User: A proline juts from a loop of my target, the UPF0235 protein DK28_0202940 from Eubacteriales. How does my 65-residue minibinder meet the surface around it?

Target: MLFVREDKNGVIFKVWISFKAKKNQLTGLWADALHIKVAALPVEGKANETCCSFLAQKLGVPKSSVKIISGARSREKLIKITGANQQQILDLLK

Starting binder: DREEERMARMQAVKVRFNAEVNRLRDEFRASGDRSPAAEREFARLMIALYEREDAELARIQAEED

Modelled complex:
Amino acid sequence: MLFVREDKNGVIFKVWISFKAKKNQLTGLWADALHIKVAALPVEGKANETCCSFLAQKLGVPKSSVKIISGARSREKLIKITGANQQQILDLLK
Amino acid sequence: DREEERMARMQAVKVRFNAEVNRLRDEFRASGDRSPAAEREFARLMIALYEREDAELARIQAEED
Repeated sequence: MLFVREDKNGVIFKVWISFKAKKNQLTGLWADALHIKVAALPVEGKANETCCSFLAQKLGVPKSSVKIISGARSREKLIKITGANQQQILDLLK
Repeated sequence: DREEERMARMQAVKVRFNAEVNRLRDEFRASGDRSPAAEREFARLMIALYEREDAELARIQAEED
């Protein structure tokens, strides 16, 4: 079951990042996290930028509203998206 | 109970590999070498570690016993 919760002005959920993909893609649920494959090398914040940009595009929200609030140096990250709700995140798993 | 044990074992794997990956990052940063060749080698080492982590996590998830 996905770790996802709403707070005062947005939604917080967990992601799991993997690499060596030909394109950025959602691959479903991995444990309690949304699994994202990124088409970027795991160097100097490129993966983090790609993850945030990809989520913004998928959800139709501004890039600036997507932030990594925990796990910047980890494959397991907590993402907060301002102005989004829990159902929008759950819909990505359909 | 079994699910909690499996999750705890997976968490332990994640913690161990994350520490190793972060040590590599710190070593790469401390080297000061930002050449394309150094970045490629650093990326290769990181990917190799992540592949080992994935293999360990997959074995834990596949255990049915």

Expert: All structures and binding outcomes here are computed predictions, with no experimental measurement behind them. The binder's second helix covers that proline, target Pro42, with Ala43, Met46, Ile47 and Tyr50, while its Glu53 and Asp54 form salt bridges with target Arg75. The first helix runs past target Arg73, Ser74 and Glu76. Both helices reach Trp16 and Trp30 on the target's strands.

User: Would Asn18Gln + Asn22Asp + Glu39Leu + Met46Leu be a step backward?

Expert: No, the prediction is more like standing still, so the start remains the baseline. Gln18 adds a hydrogen bond to the backbone of target Arg73, Leu39 meets target Glu44, and Leu46 still covers target Pro42. However, Asp22 only grazes Arg73 and binder Asp26 loses its salt bridge there, so gains and losses may cancel.

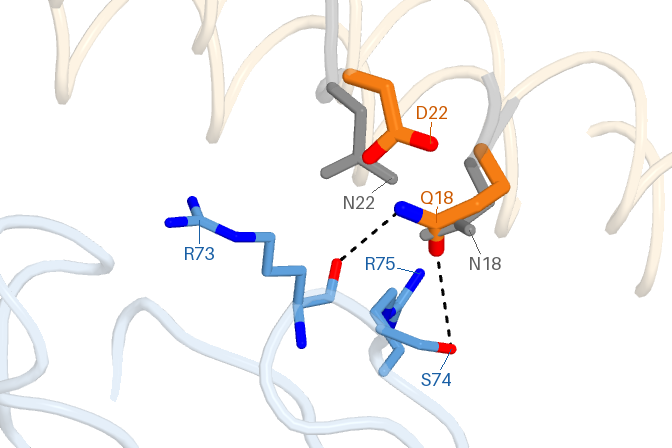
Asn18Gln + Asn22Asp near target Arg73, Ser74 and Arg75, with old side chains gray, new ones orange and target residues blue. In every panel, a dashed line is a polar contact in that particular model; some don't hold up in repeat predictions, and the text doesn't count them.

User: How does Arg34Leu + Asp54Thr fare against the baseline?

Expert: It is predicted to fare far worse, with no reliable placement on the target. Arg34, in the binder's loop, normally pairs with target Glu44, and Asp54 with target Arg75. Neutral replacements cannot form those salt bridges, a plausible cause, though either edit could dominate.

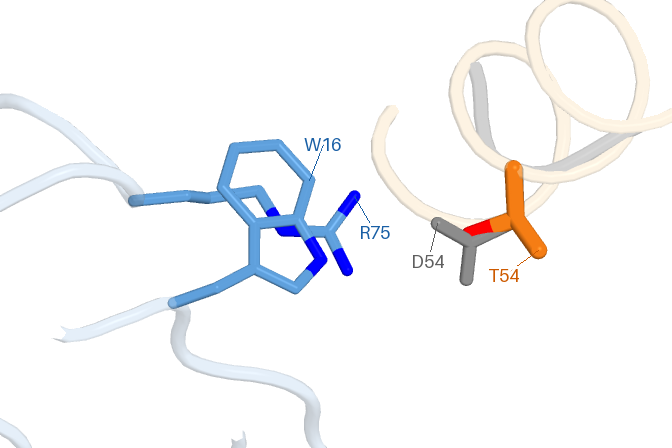
Asp54Thr overlaid on the baseline's pose, beside target Trp16 and Arg75.

User: Does Asn22Asp + Phe42Leu + Leu57Val + Gln61Asn help or hurt?

Expert: It hurts predicted binding. Leu42 still touches target Val43, but Asp22 hardly reaches target Arg73. The shorter Val57 loses target Trp16, and Asn61 loses target Trp30. Broad tryptophan rings offer much surface to bury, so uncovering them may contribute.

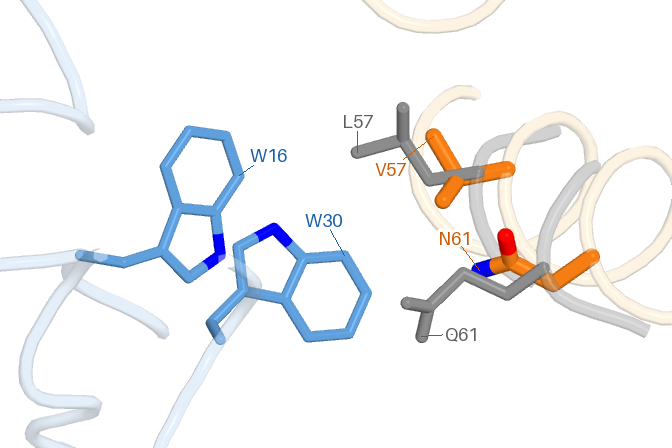
Leu57Val + Gln61Asn beside target Trp16 and Trp30.

User: Is Asp26Asn + Arg29Tyr + Arg34Glu + Glu53His a gain in affinity?

Expert: No, predicted affinity falls steeply, and the binding arrangement becomes uncertain. Arg29 has no stable contact to lose, but the candidate removes acids paired with target Arg73 and Arg75. It also gives target Glu44 an acid in place of its positive partner, probably turning attraction into repulsion.

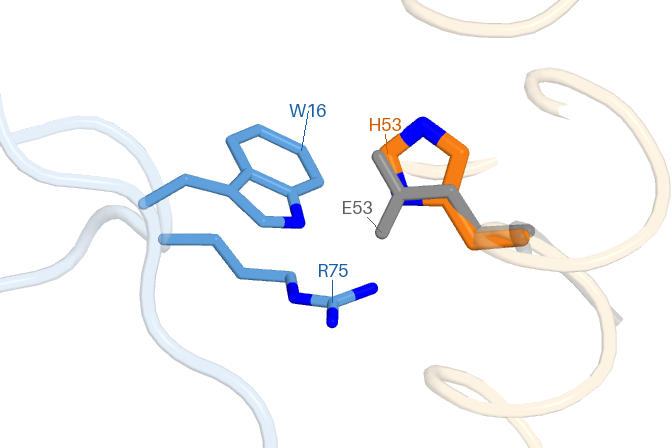
Glu53His beside target Trp16 and Arg75.

User: Will the target be bound less tightly after Asn18Val + Arg29Tyr + Met46Val + Ile47Ala?

Expert: Yes, less tightly, as modelled. Val18 and Val46 keep their predecessors' partners, and Tyr29 finds none. Ala47 loses target Lys20 and only brushes target Pro42, suggesting thinner cover there. Binder Arg25 also trades its hydrogen bond to the target's Arg73 backbone for a salt bridge with target Glu44.

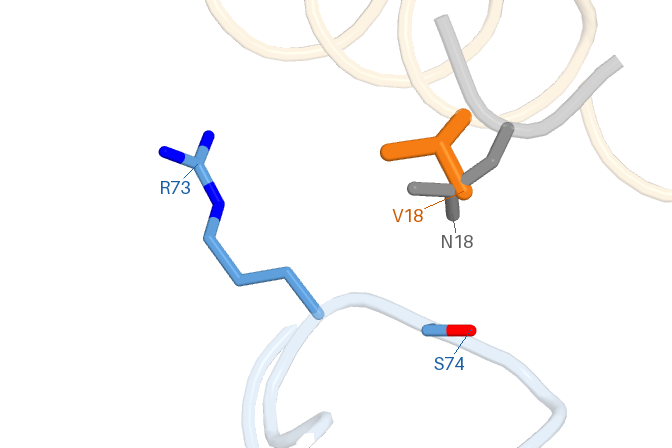
Asn18Val near target Arg73 and Ser74.

User: After Asn18Val + Asn22Asp + Asp26Trp + Tyr50Trp, how well does it bind?

Expert: Much less well, by prediction. Trp26 gives up the salt bridge to target Arg73, but Asp22 forms one instead, and Val18 stays against target Ser74. Trp50 keeps the tyrosine's partners and adds a backbone hydrogen bond with target Arg75. These contacts do not explain so large a drop.

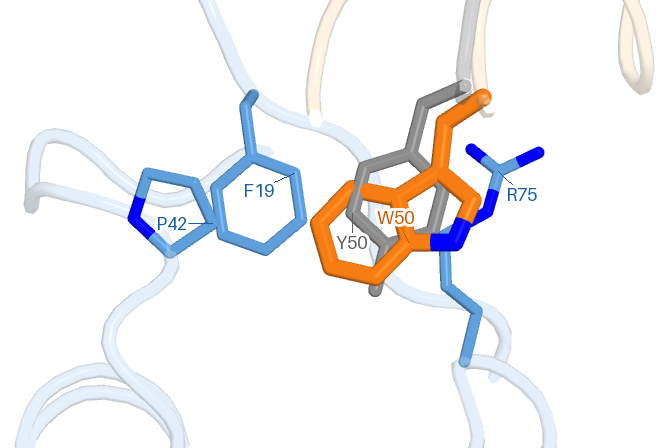
Tyr50Trp among target Phe19, Pro42 and Arg75.

User: Would Gln11His + Arg25Ala + Asp26Tyr + Glu53Arg be a step backward?

Expert: Yes, computed binding worsens greatly, and no dependable complex emerges. Gln11 is peripheral, but binder Arg25 and Asp26 both hold target Arg73 in the baseline. Glu53Arg also replaces a salt bridge to target Arg75 with a like charge, which probably compounds those losses.

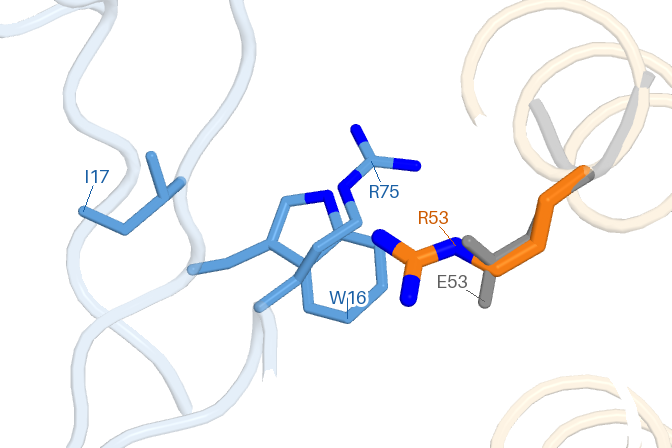
Glu53Arg overlaid on the baseline's pose, near target Trp16, Ile17 and Arg75.

User: How does Met7Asp + Arg25Phe + Ile47Leu + Leu57Tyr compare with the baseline?

Expert: It fares better in the prediction, and all four edits enter the new baseline. Phe25 lies against target Arg73 without the old arginine's repelling charge, though it loses a hydrogen bond and binder Arg29 now sits near Arg73. Leu47 keeps target Pro42 and exchanges Lys20 for Phe19, a good hydrophobic match. Tyr57 offers an aromatic ring to target Trp16 and Trp30, while Asp7 makes no lasting contact. No single edit can take the credit.

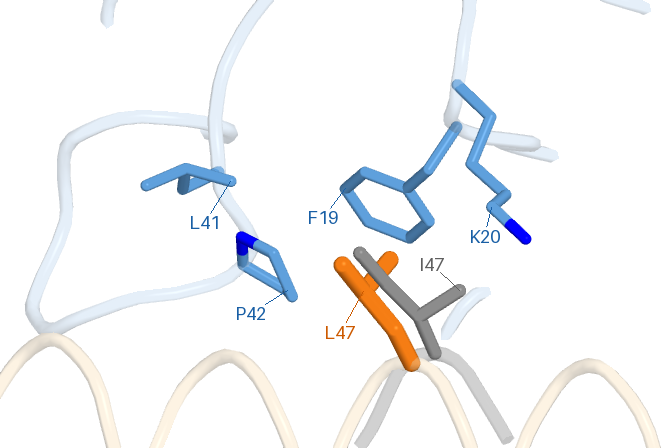
Ile47Leu among target Phe19, Lys20, Leu41 and Pro42.

User: Does Phe25Met + Arg29Tyr + Ala43Gly + Glu53Ala help or hurt?

Expert: It hurts predicted binding badly, leaving the binder's position unresolved. Ala53 cannot form the salt bridge to target Arg75. Gly43 removes the methyl group resting on target Leu41 and may loosen the helix. Any relief from removing Arg29's charge near target Arg73 seems outweighed, and Met25's effect cannot be separated.

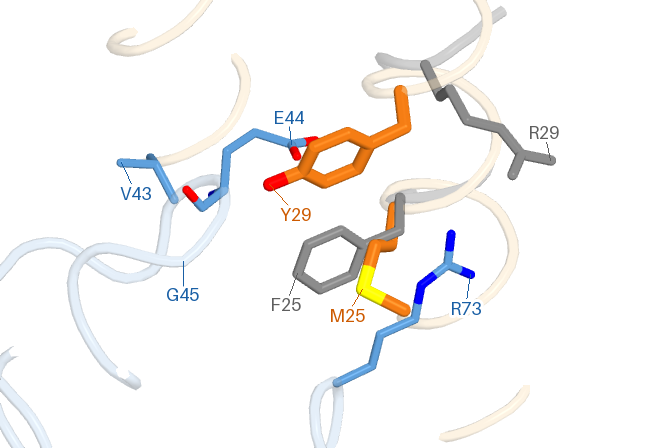
Phe25Met + Arg29Tyr overlaid on the baseline's pose, near target Val43, Glu44 and Arg73.

User: Does Phe25Trp + Met46Lys raise affinity?

Expert: No, it sharply reduces expected affinity, with no trustworthy bound structure. Lys46 puts a charge where methionine covers the nonpolar ring of target Pro42, and burying an unpaired charge is usually costly. Trp25 may also be too bulky beside target Arg73.

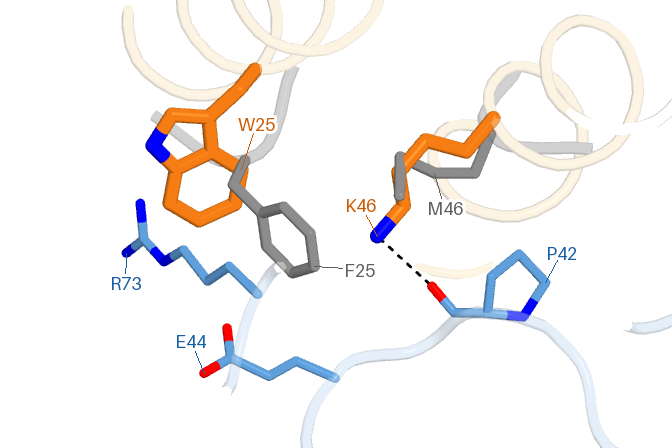
Phe25Trp + Met46Lys near target Pro42, Glu44 and Arg73.

User: Will the target be held less tightly after Met10Tyr + Lys14Ile + Asp26Trp + Tyr50Trp?

Expert: Yes, far less tightly in the prediction, which settles on no clear arrangement. The candidate removes the salt bridges from Lys14 to target Glu76 and from Asp26 to target Arg73, while adding bulk near target Trp30 and Pro42. Both candidates carrying Asp26Trp + Tyr50Trp do poorly, but neither separates those edits.

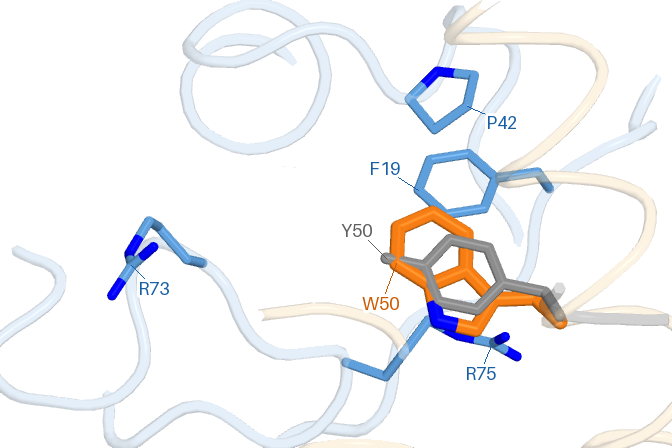
Tyr50Trp near target Phe19, Pro42, Arg73 and Arg75.

User: After Ala43Val + Tyr50Val, how well does it bind?

Expert: Probably less well than before, according to the prediction. Binder Val43 now touches target Pro42 as well as Leu41, but Val50 loses Pro42 while retaining target Phe19 and Arg75. A salt bridge from binder Glu39 to target Lys46 also disappears. Valine may be too short to span the tyrosine's site, and it generally suits helices less well than alanine.

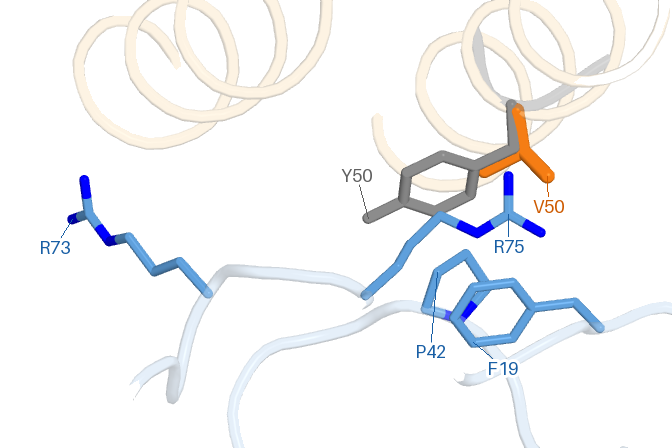
Tyr50Val near target Phe19, Pro42, Arg73 and Arg75.

User: Would Lys14Glu + Phe25Tyr + Met46Phe + Tyr50Phe set the binder back?

Expert: Yes, modelled binding worsens greatly, and the new contacts cannot be read reliably. Lys14 normally lies along both target tryptophans and pairs with target Glu76, which a glutamate would likely repel. The altered side chains facing target Arg73 and Pro42 could also contribute.

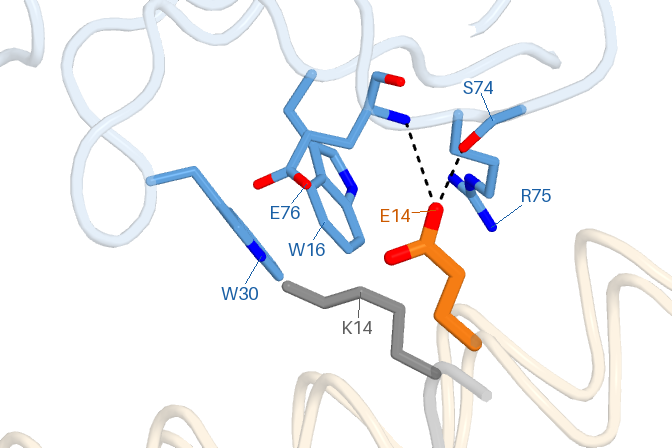
Lys14Glu near target Trp16, Trp30 and Glu76.

User: How does Met46Ile + Leu47Lys fare?

Expert: Far worse by prediction, with no convincing docked position. In the baseline, these residues cover target Pro42, and Leu47 also meets target Phe19. Lysine brings charge to that nonpolar patch, close to the positive target Lys20, and branched isoleucine may fit less easily than flexible methionine.

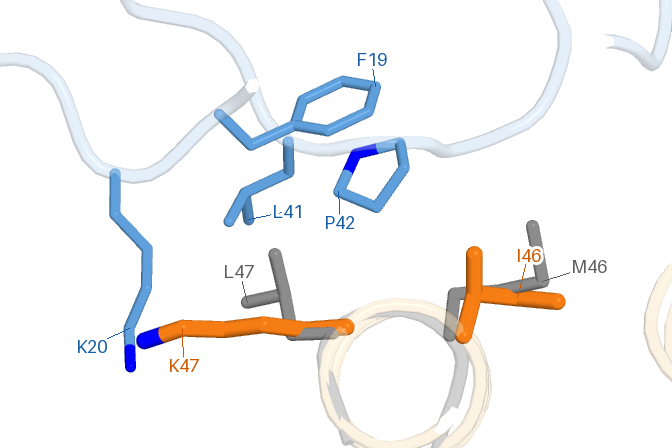
Met46Ile + Leu47Lys overlaid on the baseline's pose, beside target Phe19, Lys20, Leu41 and Pro42.

User: Does Asn22Leu + Tyr57Phe help or hurt?

Expert: It hurts computed binding a great deal. Yet Leu22 rests against target Arg73, which the asparagine only skims, and Phe57 still meets target Trp16 and Trp30. Both edits remove polar groups, but the contacts leave the decline unexplained.

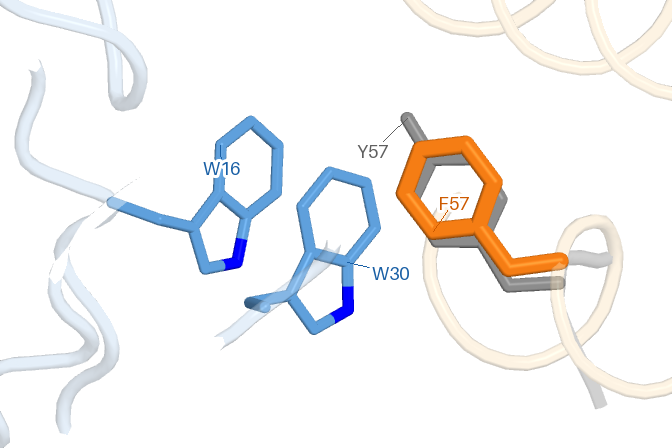
Tyr57Phe beside target Trp16 and Trp30.

User: Is Phe25Trp + Arg34Ile + Glu39Gln + Met46Asp a gain in affinity?

Expert: No, predicted affinity drops steeply, and the binder has no well-defined seat. Ile34 and Gln39 remove the charges paired with target Glu44 and Lys46, respectively. Asp46 brings an acid to target Pro42, and Trp25 adds bulk by target Arg73. Any of these could be costly.

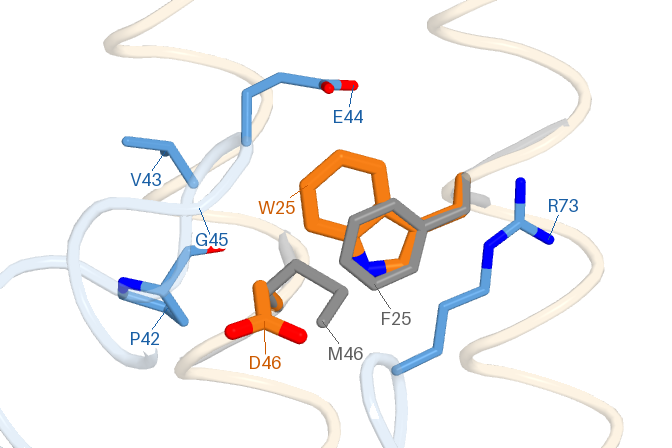
Phe25Trp + Met46Asp overlaid on the baseline's pose, near target Pro42, Val43, Glu44 and Arg73.

User: Will the target be bound less tightly after Asn18Gln + Phe25Met?

Expert: No, more tightly in the prediction, so this candidate becomes the baseline. Where Asn18 scarcely reaches target Ser74, the longer Gln18 lies against it and hydrogen bonds to both Ser74 and the target's Arg73 backbone. Met25 keeps an uncharged contact with Arg73. The new bonds are a plausible cause, but each edit also appears in an earlier candidate that brings no gain, so the accompanying residues seem to matter.

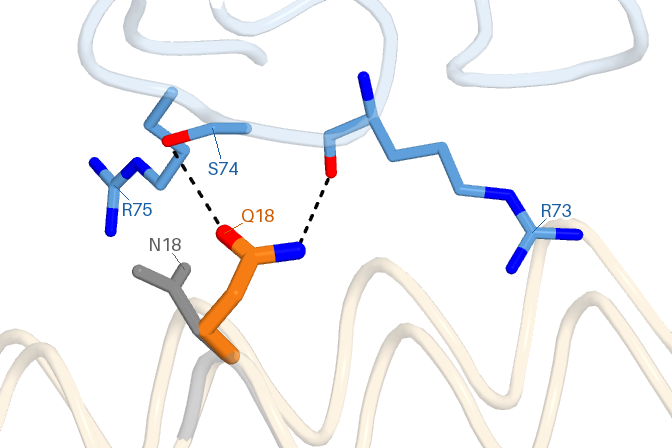
Asn18Gln beside target Arg73, Ser74 and Arg75.

User: Which design is best overall?

Expert: That latest baseline, which carries Met7Asp + Asn18Gln + Arg25Met + Ile47Leu + Leu57Tyr relative to the start. It is predicted to bind far better than the starting binder, with a confidently modelled interface.

Final binder: DREEERDARMQAVKVRFQAEVNRLMDEFRASGDRSPAAEREFARLMLALYEREDAEYARIQAEED

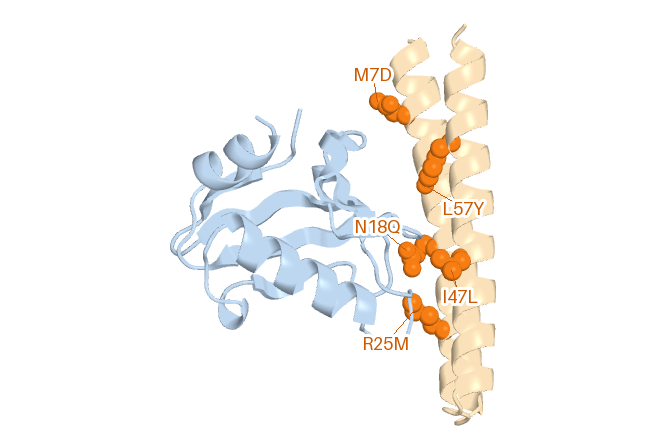
The whole final complex, with the target pale blue, the binder pale orange and side chains that differ from the start as orange spheres.

User: What does this target want from a binder?

Expert: The predictions favor a hydrophobic center. Binder Met46, Leu47 and Tyr50 cover target Pro42, with Leu47 and Tyr50 also reaching target Phe19. Beside them, binder Phe42 and Ala43 meet target Val43 and Leu41. Farther along, binder Tyr57 and the long chain of Lys14 cover target Trp16 and Trp30.

Around that center, they favor complementary charges: binder Glu53 and Asp54 for target Arg75, Asp26 for target Arg73, Glu51 for target Lys20, and Lys14 for target Glu76. At the target's Arg73 and Ser74, the favored combination is a glutamine at binder position 18, long enough to hydrogen bond, and an uncharged methionine at 25.

They disfavor candidates that put charge at binder positions 46 or 47, shrink 47, 50 or 57, introduce tryptophan at 25, 26 or 50, or remove or reverse the charges at 14, 26, 53 or 54. Every candidate replacing binder Arg34 also does poorly, although it is not among the final contacts, and even the mild-looking Asn22Leu + Tyr57Phe is costly. Because the edits come in groups, these preferences are firmer for combinations than for any single residue.